# Designing an antibody Fv against a VRR-NUC domain-containing protein

The target, a VRR-NUC domain-containing protein: MTPEKKVKQKVKKILKELSCYYCTPATGGYGFSGVPDFIVSYRGKFIGIECKANGNKPTALQEKNLNDIKNSLGQSLVVDETNVDMLECLILSSESNI

The starting Fv: VH: EVQLVESGGGLVQPGKSLKLSCEASGFSLSSYSMHWVRQAPGRGLESVAYIYYALDKEKYADAVKGRFTVSRDNAKNLLFLQMNILKSEDTAMYYCARGYLDDDYWGQGTMVTVSS VL: DIQMTQSPSSLPASLGDRVTINCQASQDIDDFLNWYQQKPGKAPKLLIYYADSLEDGVPSRFSGSGSGRDSSFTISSLESEDIGSYYCQQFWDTPDTFGPGTKLEIK

Here is the predicted structure of the unmutated complex.
Amino acid sequence: MTPEKKVKQKVKKILKELSCYYCTPATGGYGFSGVPDFIVSYRGKFIGIECKANGNKPTALQEKNLNDIKNSLGQSLVVDETNVDMLECLILSSESNI
Amino acid sequence: EVQLVESGGGLVQPGKSLKLSCEASGFSLSSYSMHWVRQAPGRGLESVAYIYYALDKEKYADAVKGRFTVSRDNAKNLLFLQMNILKSEDTAMYYCARGYLDDDYWGQGTMVTVSS
Amino acid sequence: DIQMTQSPSSLPASLGDRVTINCQASQDIDDFLNWYQQKPGKAPKLLIYYADSLEDGVPSRFSGSGSGRDSSFTISSLESEDIGSYYCQQFWDTPDTFGPGTKLEIK
């Protein structure tokens, strides 16, 4: 299992435990590029989650999508090996959407 | 080093109560979901109870719903299983476990025997 | 609860054999499936997580495959230390549920 896949699988399990609605966008060339790995609805909050591993950072398109979500009063998270085990706390700590 | 140590097992009569404890060291219970898993003598493994790490969400096997309660004290790093209205079919070795993705941490187990 | 079945329930085999254990879930569980080994008097030991990923420190002769409802576990060349019981476990829904186990014995 690749490090980034391992992060994605951890996120998937946590979202299931929180009883979130989520989807993993697949565009097939018809949607926007650089969309987050997970789109989540939790307690009325729209959340975009981008998964990374090995010190990699979001691409410019991924950062743009994450910023667009934040600017639309959603929540944006970048999750990697260092913070994935605290994902639920990260979601809860930004419940105010400010 | 991660360690889990169960205690509180013993011989009890049917209809009585027993409270099991699991002491966690080397990690914080507030960061990990925990399981109670039992194994009757000569039988397979059976999940009993689950507690989610961040919310007080608990899940139970059908056989123990309404009788068993899982809880934790994060400050003392203790996980508990309160077992009420014990039945002979609850006789088993009880393990606490932290199994999350590639985690594989189990205690040694504590034996509970329910007999007249 | 998701019901898990395993086949065979008992598996006599010779050293050096390739052995395969099958596991079925009552519904789609994606790849949310683990394989455990248990020796008598010991806690279970995780061998394979997420259907096909080898746990650290586990010999490469162990492997897993499958997704959805059907999964399998393989030992490529049986060694004497591999004797014991093997359990699949789904962790798609809580409570997690285990298969009934497969007892692997030397023929």

The target site includes a helical stretch from K6 to L18, nearby M1, and helical D85, E88 and L92. Every structure and binding outcome here is a computational estimate, and none has been measured.

Numbering is sequential along each chain. Antibody residues are marked heavy or light, and unmarked residues are the target's. Each mutant is compared with its parent, the best design so far.

## The heavy loops and their light neighbours

We begin with heavy L55M + Y100W, in CDR-H2 and CDR-H3. The starting Fv has no reliable placement, so its contacts are unknown. True or false: mutant and parent bind about equally?

Prediction: true, and the parent stays. Heavy W100 rests against K13 and I14 while heavy M55 grazes E88, apparently to little benefit.

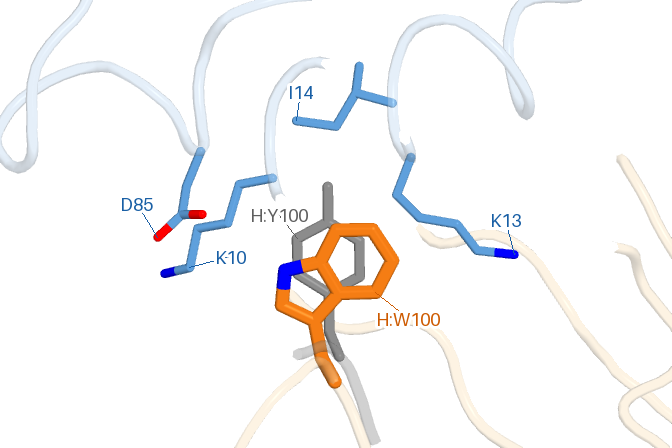
Heavy Y100W beside K10, K13, I14 and D85, with the old side chain gray, the new one orange and target residues blue. Only one of the repeated predictions is pictured each time, with dashes for its possible hydrogen bonds; the text goes by what most predictions agree on, which may be fewer bonds.

How does heavy Y100D + light D93H, changing both CDR3 loops of that unplaced parent, stack up?

Prediction: behind it. The mutant also lacks a reliable placement, so contacts cannot explain the loss.

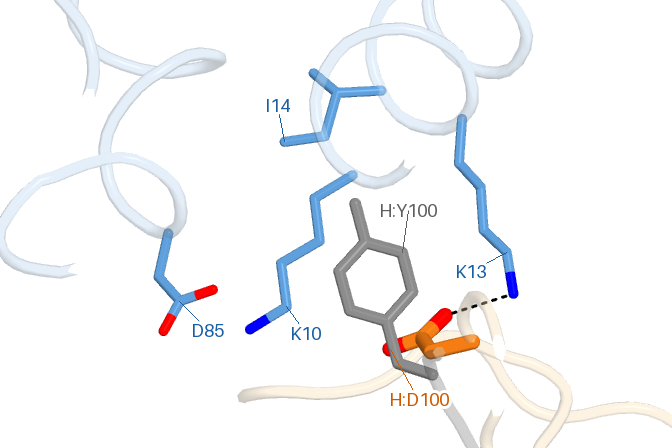
Heavy Y100D with K10, K13, I14 and D85.

Might heavy L55I + light F32V, the latter in CDR-L1, bind more poorly?

Prediction: yes. Again no dependable complex emerges, and neither mutation can be singled out.

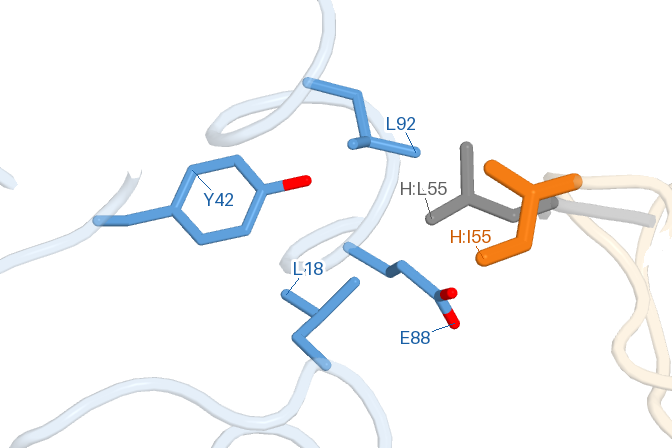
Heavy L55I with L18, Y42, E88 and L92.

Does heavy L101F, in CDR-H3, make the starting Fv a weaker or stronger partner?

Prediction: stronger, and it becomes the parent. The ring lies against K10 and K13, whose long hydrocarbon stems plausibly offer a nonpolar surface.

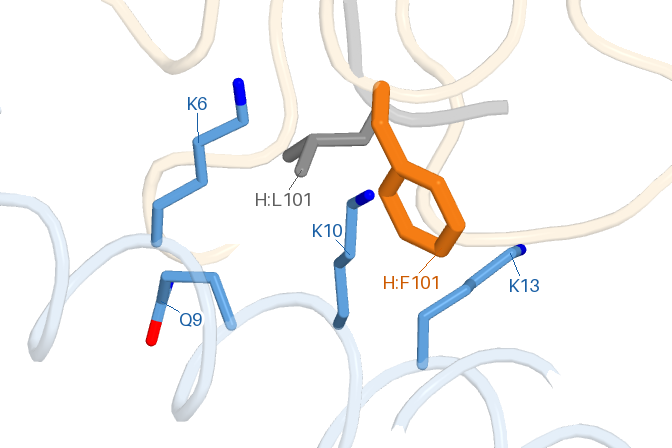
Heavy L101F with K6, Q9, K10 and K13.

## The lysine-rich helix and E17

Light F32 now sits against K12 and K13. True or false: light F32L binds about as well as the parent?

Prediction: false; it binds far worse and loses its reliable placement. Together with the earlier valine mutant, this suggests that these lysines favor a broad, flat ring.

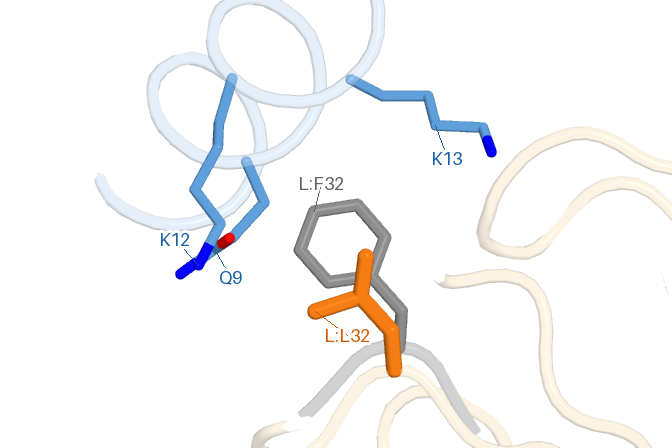
Light F32L with Q9, K12 and K13.

Heavy Y50, in CDR-H2, hydrogen-bonds to E17. How does heavy Y50L compare?

Prediction: roughly level, so the parent stays. Leucine makes no lasting contact, and heavy Y100 also releases E17. Light T94 gains a hydrogen bond to E17, which may compensate.

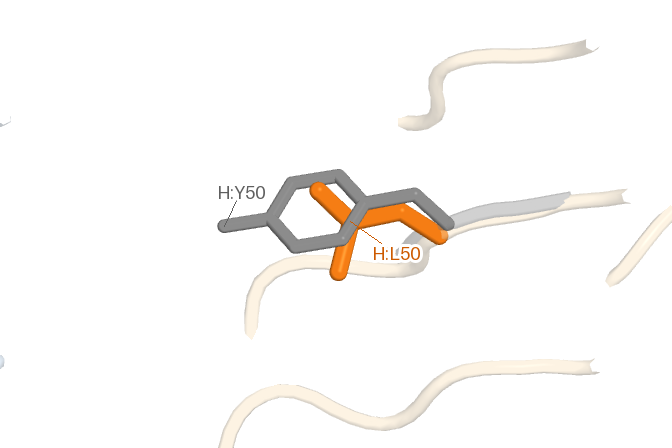
Heavy Y50L, with the old binder laid onto the new pose and no target residue close enough to draw.

Heavy F101 leans on K10 and K13. Should we expect poorer binding from heavy F101S?

Prediction: no, binding should be similar, and phenylalanine stays. Serine only brushes K10, so ring packing cannot be the whole reason phenylalanine beat leucine. The contacts leave this unexplained.

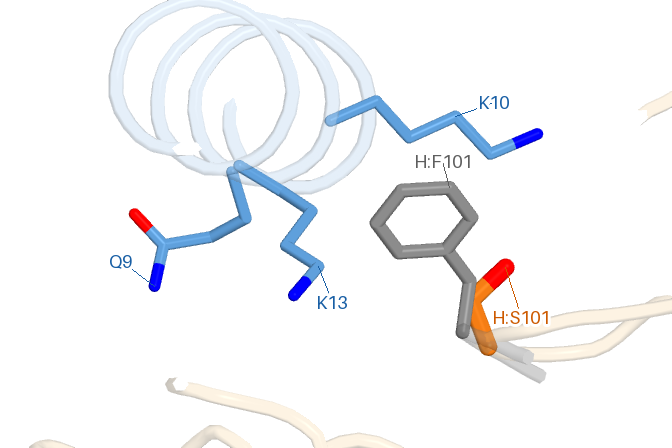
Heavy F101S with Q9, K10 and K13.

## The acidic patch and the N-terminus

Heavy Y52 contacts E17 and hydrogen-bonds to E88, while light S53, in CDR-L2, hydrogen-bonds to the M1 backbone. Is heavy Y52R + light S53L weaker or stronger?

Prediction: apparently neither, and the parent stays. Arginine forms salt bridges with both glutamates, and leucine meets M1 and K6. The old hydrogen bonds go, as does one from heavy Y53 to the D85 backbone, so gains may simply offset losses.

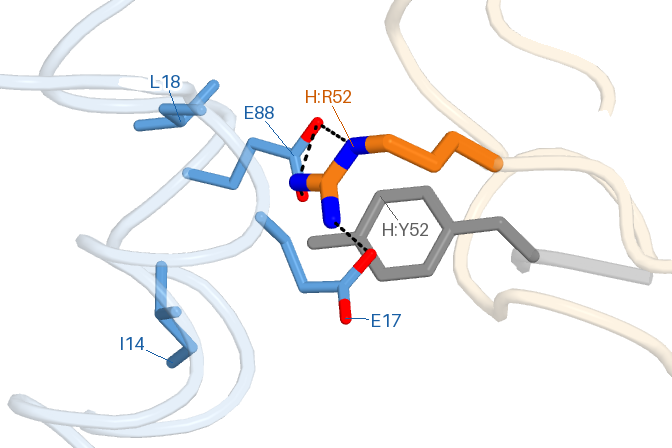
Heavy Y52R with I14, E17, L18 and E88.

Heavy Y50H + light S53T alters hydrogen-bond partners of E17 and M1. True or false: binding is about unchanged?

Prediction: true, and neither is kept. Both new residues make only glancing contact, while light Y49 gains a hydrogen bond to K6. The original bonds seem dispensable.

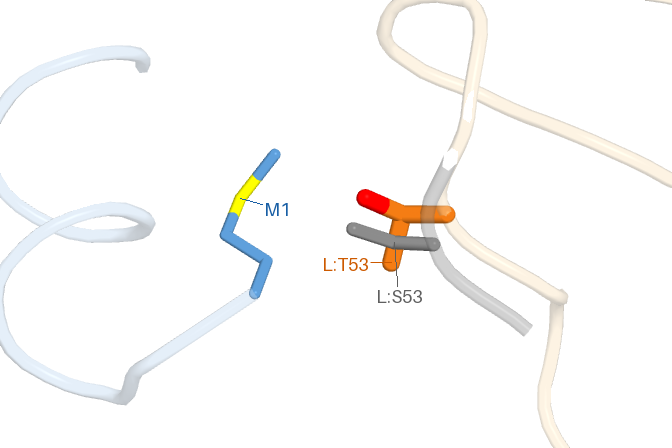
Light S53T with M1.

Heavy Y52 touches E17 and E88, and heavy L55 touches E88. Where does heavy Y52F + L55I stand against the parent?

Prediction: ahead, and both are carried forward. Phenylalanine gives up the E88 hydrogen bond and lies against E17 and L18, while isoleucine skims E88. Nonpolar contact with L18 may help, though the mutations are not tested separately.

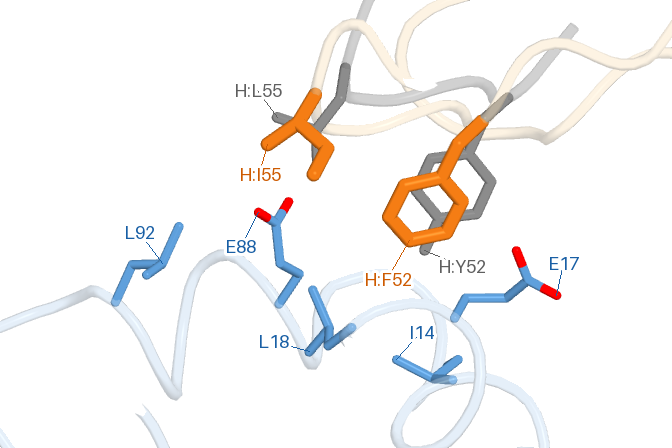
Heavy Y52F + L55I with I14, E17, L18, E88 and L92.

## CDR-H3 and the light loops along the helix

Heavy Y32, in CDR-H1, has no lasting target contact, while heavy F101 covers Q9, K10 and K13. Might heavy Y32P + F101V bind more poorly?

Prediction: yes. Valine keeps Q9 and K10, but both it and heavy Y100 lose K13. Since serine was tolerated at heavy 101, proline distorting CDR-H1 is also a plausible cause.

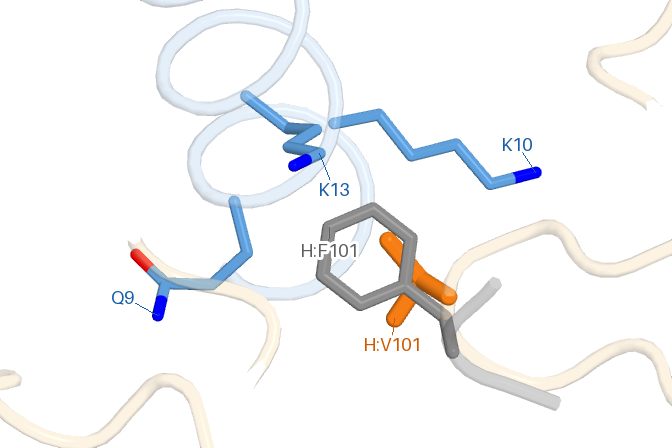
Heavy F101V with Q9, K10 and K13.

Heavy D102 forms a salt bridge with K6, and light D93 with K16. Is heavy D102V + light D93T a weaker or stronger partner?

Prediction: far weaker, with no trustworthy placement. Removing negative charge opposite a lysine-rich helix probably hurts, though we cannot divide the blame.

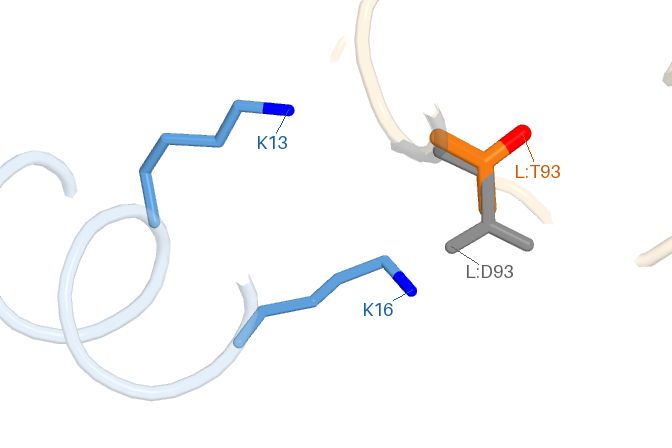
Light D93T with K13 and K16.

Heavy F101 covers Q9, K10 and K13, and light Y50 touches M1 and hydrogen-bonds to Q9. True or false: heavy F101T + light Y50K matches the parent?

Prediction: false; it binds far worse and cannot be placed reliably. A new lysine may be repelled by the target's own, although threonine could contribute too.

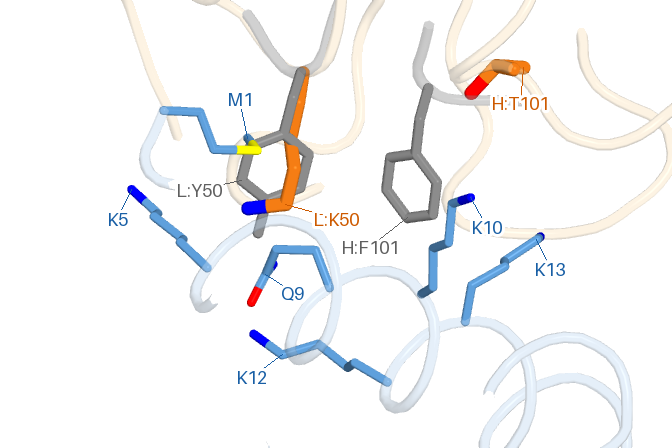
Light Y50K + heavy F101T, laid onto the earlier design's pose, with M1, K5, Q9, K10, K12 and K13.

## Around I14 and E88

Heavy A54 touches E88, and heavy Y100 rests on K13. How does heavy A54V + Y100R measure up?

Prediction: far ahead, making it the new parent. Valine extends to L92, and arginine lies along I14 while forming salt bridges with E17 and E88. Heavy F101 also reaches I14, and heavy Y53 hydrogen-bonds to E88, though heavy D102 loses its bridge to K6. Matched charge and added nonpolar contact likely both help, but neither mutation is isolated.

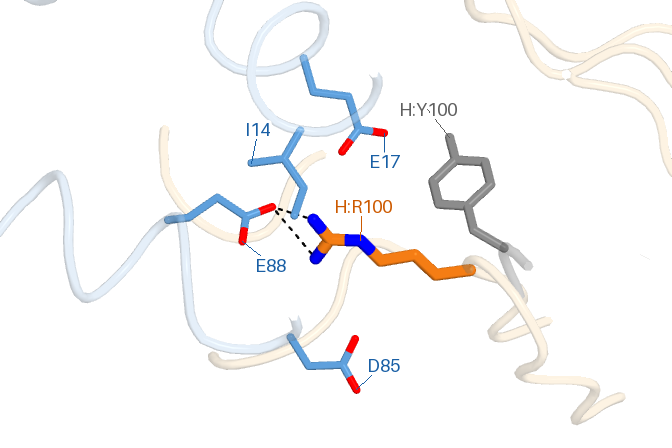
Heavy Y100R with I14, E17, D85 and E88, the old binder laid onto the new pose.

## The CDR-H2 edge and the light loops

Neither heavy E58 nor light L33 makes lasting contact with the target. Would heavy E58K + light L33V bind more poorly?

Prediction: no, it should bind better, and both are kept. The new residues stay out of contact too, and light D52 gains contact with M1. That hardly explains the result, which may reflect loop shape or longer-range electrostatics.

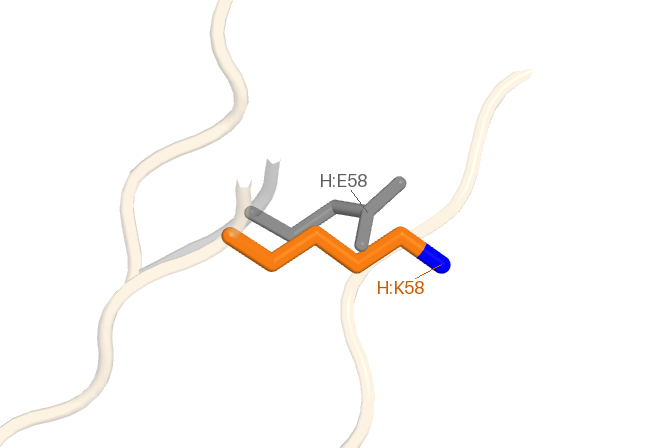
Heavy E58K, with no target residue close enough to draw.

Light D31 touches M1 and hydrogen-bonds to Q9. Light F91 lies against K13 and bonds to it through its own backbone. Is light D31T + F91N weaker or stronger?

Prediction: weaker, so the parent stays. Those hydrogen bonds survive, but packing against Q9 and K13 is lost, and light Y50 shifts off K10. Losing a ring and a negative charge beside the lysines may be responsible.

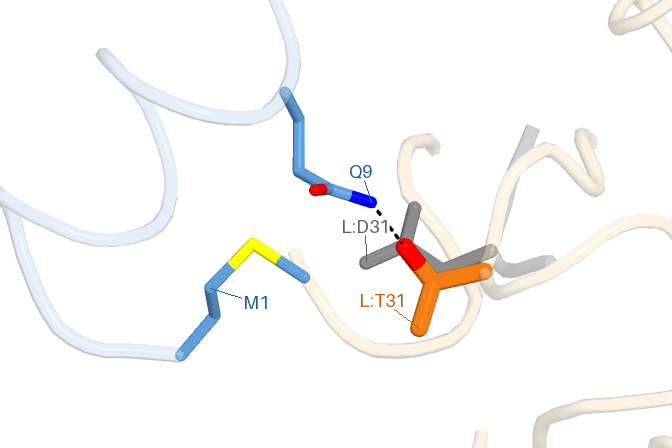
Light D31T with M1 and Q9.

## The assembled interface

The best design carries heavy Y52F + A54V + L55I + E58K + Y100R + L101F and light L33V. It has a confidently modelled interface and is predicted to bind far better than the starting Fv.

Its sequence: VH: EVQLVESGGGLVQPGKSLKLSCEASGFSLSSYSMHWVRQAPGRGLESVAYIFYVIDKKKYADAVKGRFTVSRDNAKNLLFLQMNILKSEDTAMYYCARGRFDDDYWGQGTMVTVSS VL: DIQMTQSPSSLPASLGDRVTINCQASQDIDDFVNWYQQKPGKAPKLLIYYADSLEDGVPSRFSGSGSGRDSSFTISSLESEDIGSYYCQQFWDTPDTFGPGTKLEIK

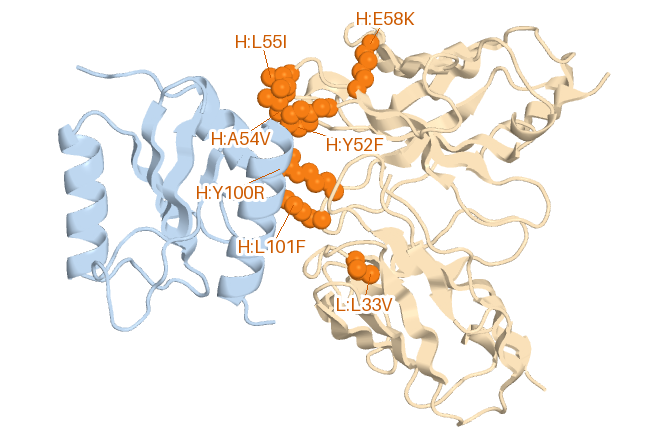
The whole final complex, with the target pale blue, the binder pale orange and side chains that differ from the start as orange spheres.

So what does this target want? Along the lysine-rich helix, the predictions favor aromatic rings and acids. Light F32, Y50, F91 and W92 and heavy F101 lie against the lysine stems, while light D30 and D93 pair with K12 and K16, and light D31 hydrogen-bonds to Q9. Light F32 has the clearest individual support, whereas heavy 101 tolerates serine.

Around E17 and E88, they favor positive charge at heavy 100, hydrogen bonding from heavy Y53, and nonpolar side chains at heavy 52 and 54 that reach L18 and L92. Heavy 50 and light 53 appear more forgiving.

They argue against shrinking the light-chain rings, stripping acids from the helix-facing loops, or adding positive charge opposite the lysines, though most of that evidence comes from paired mutations.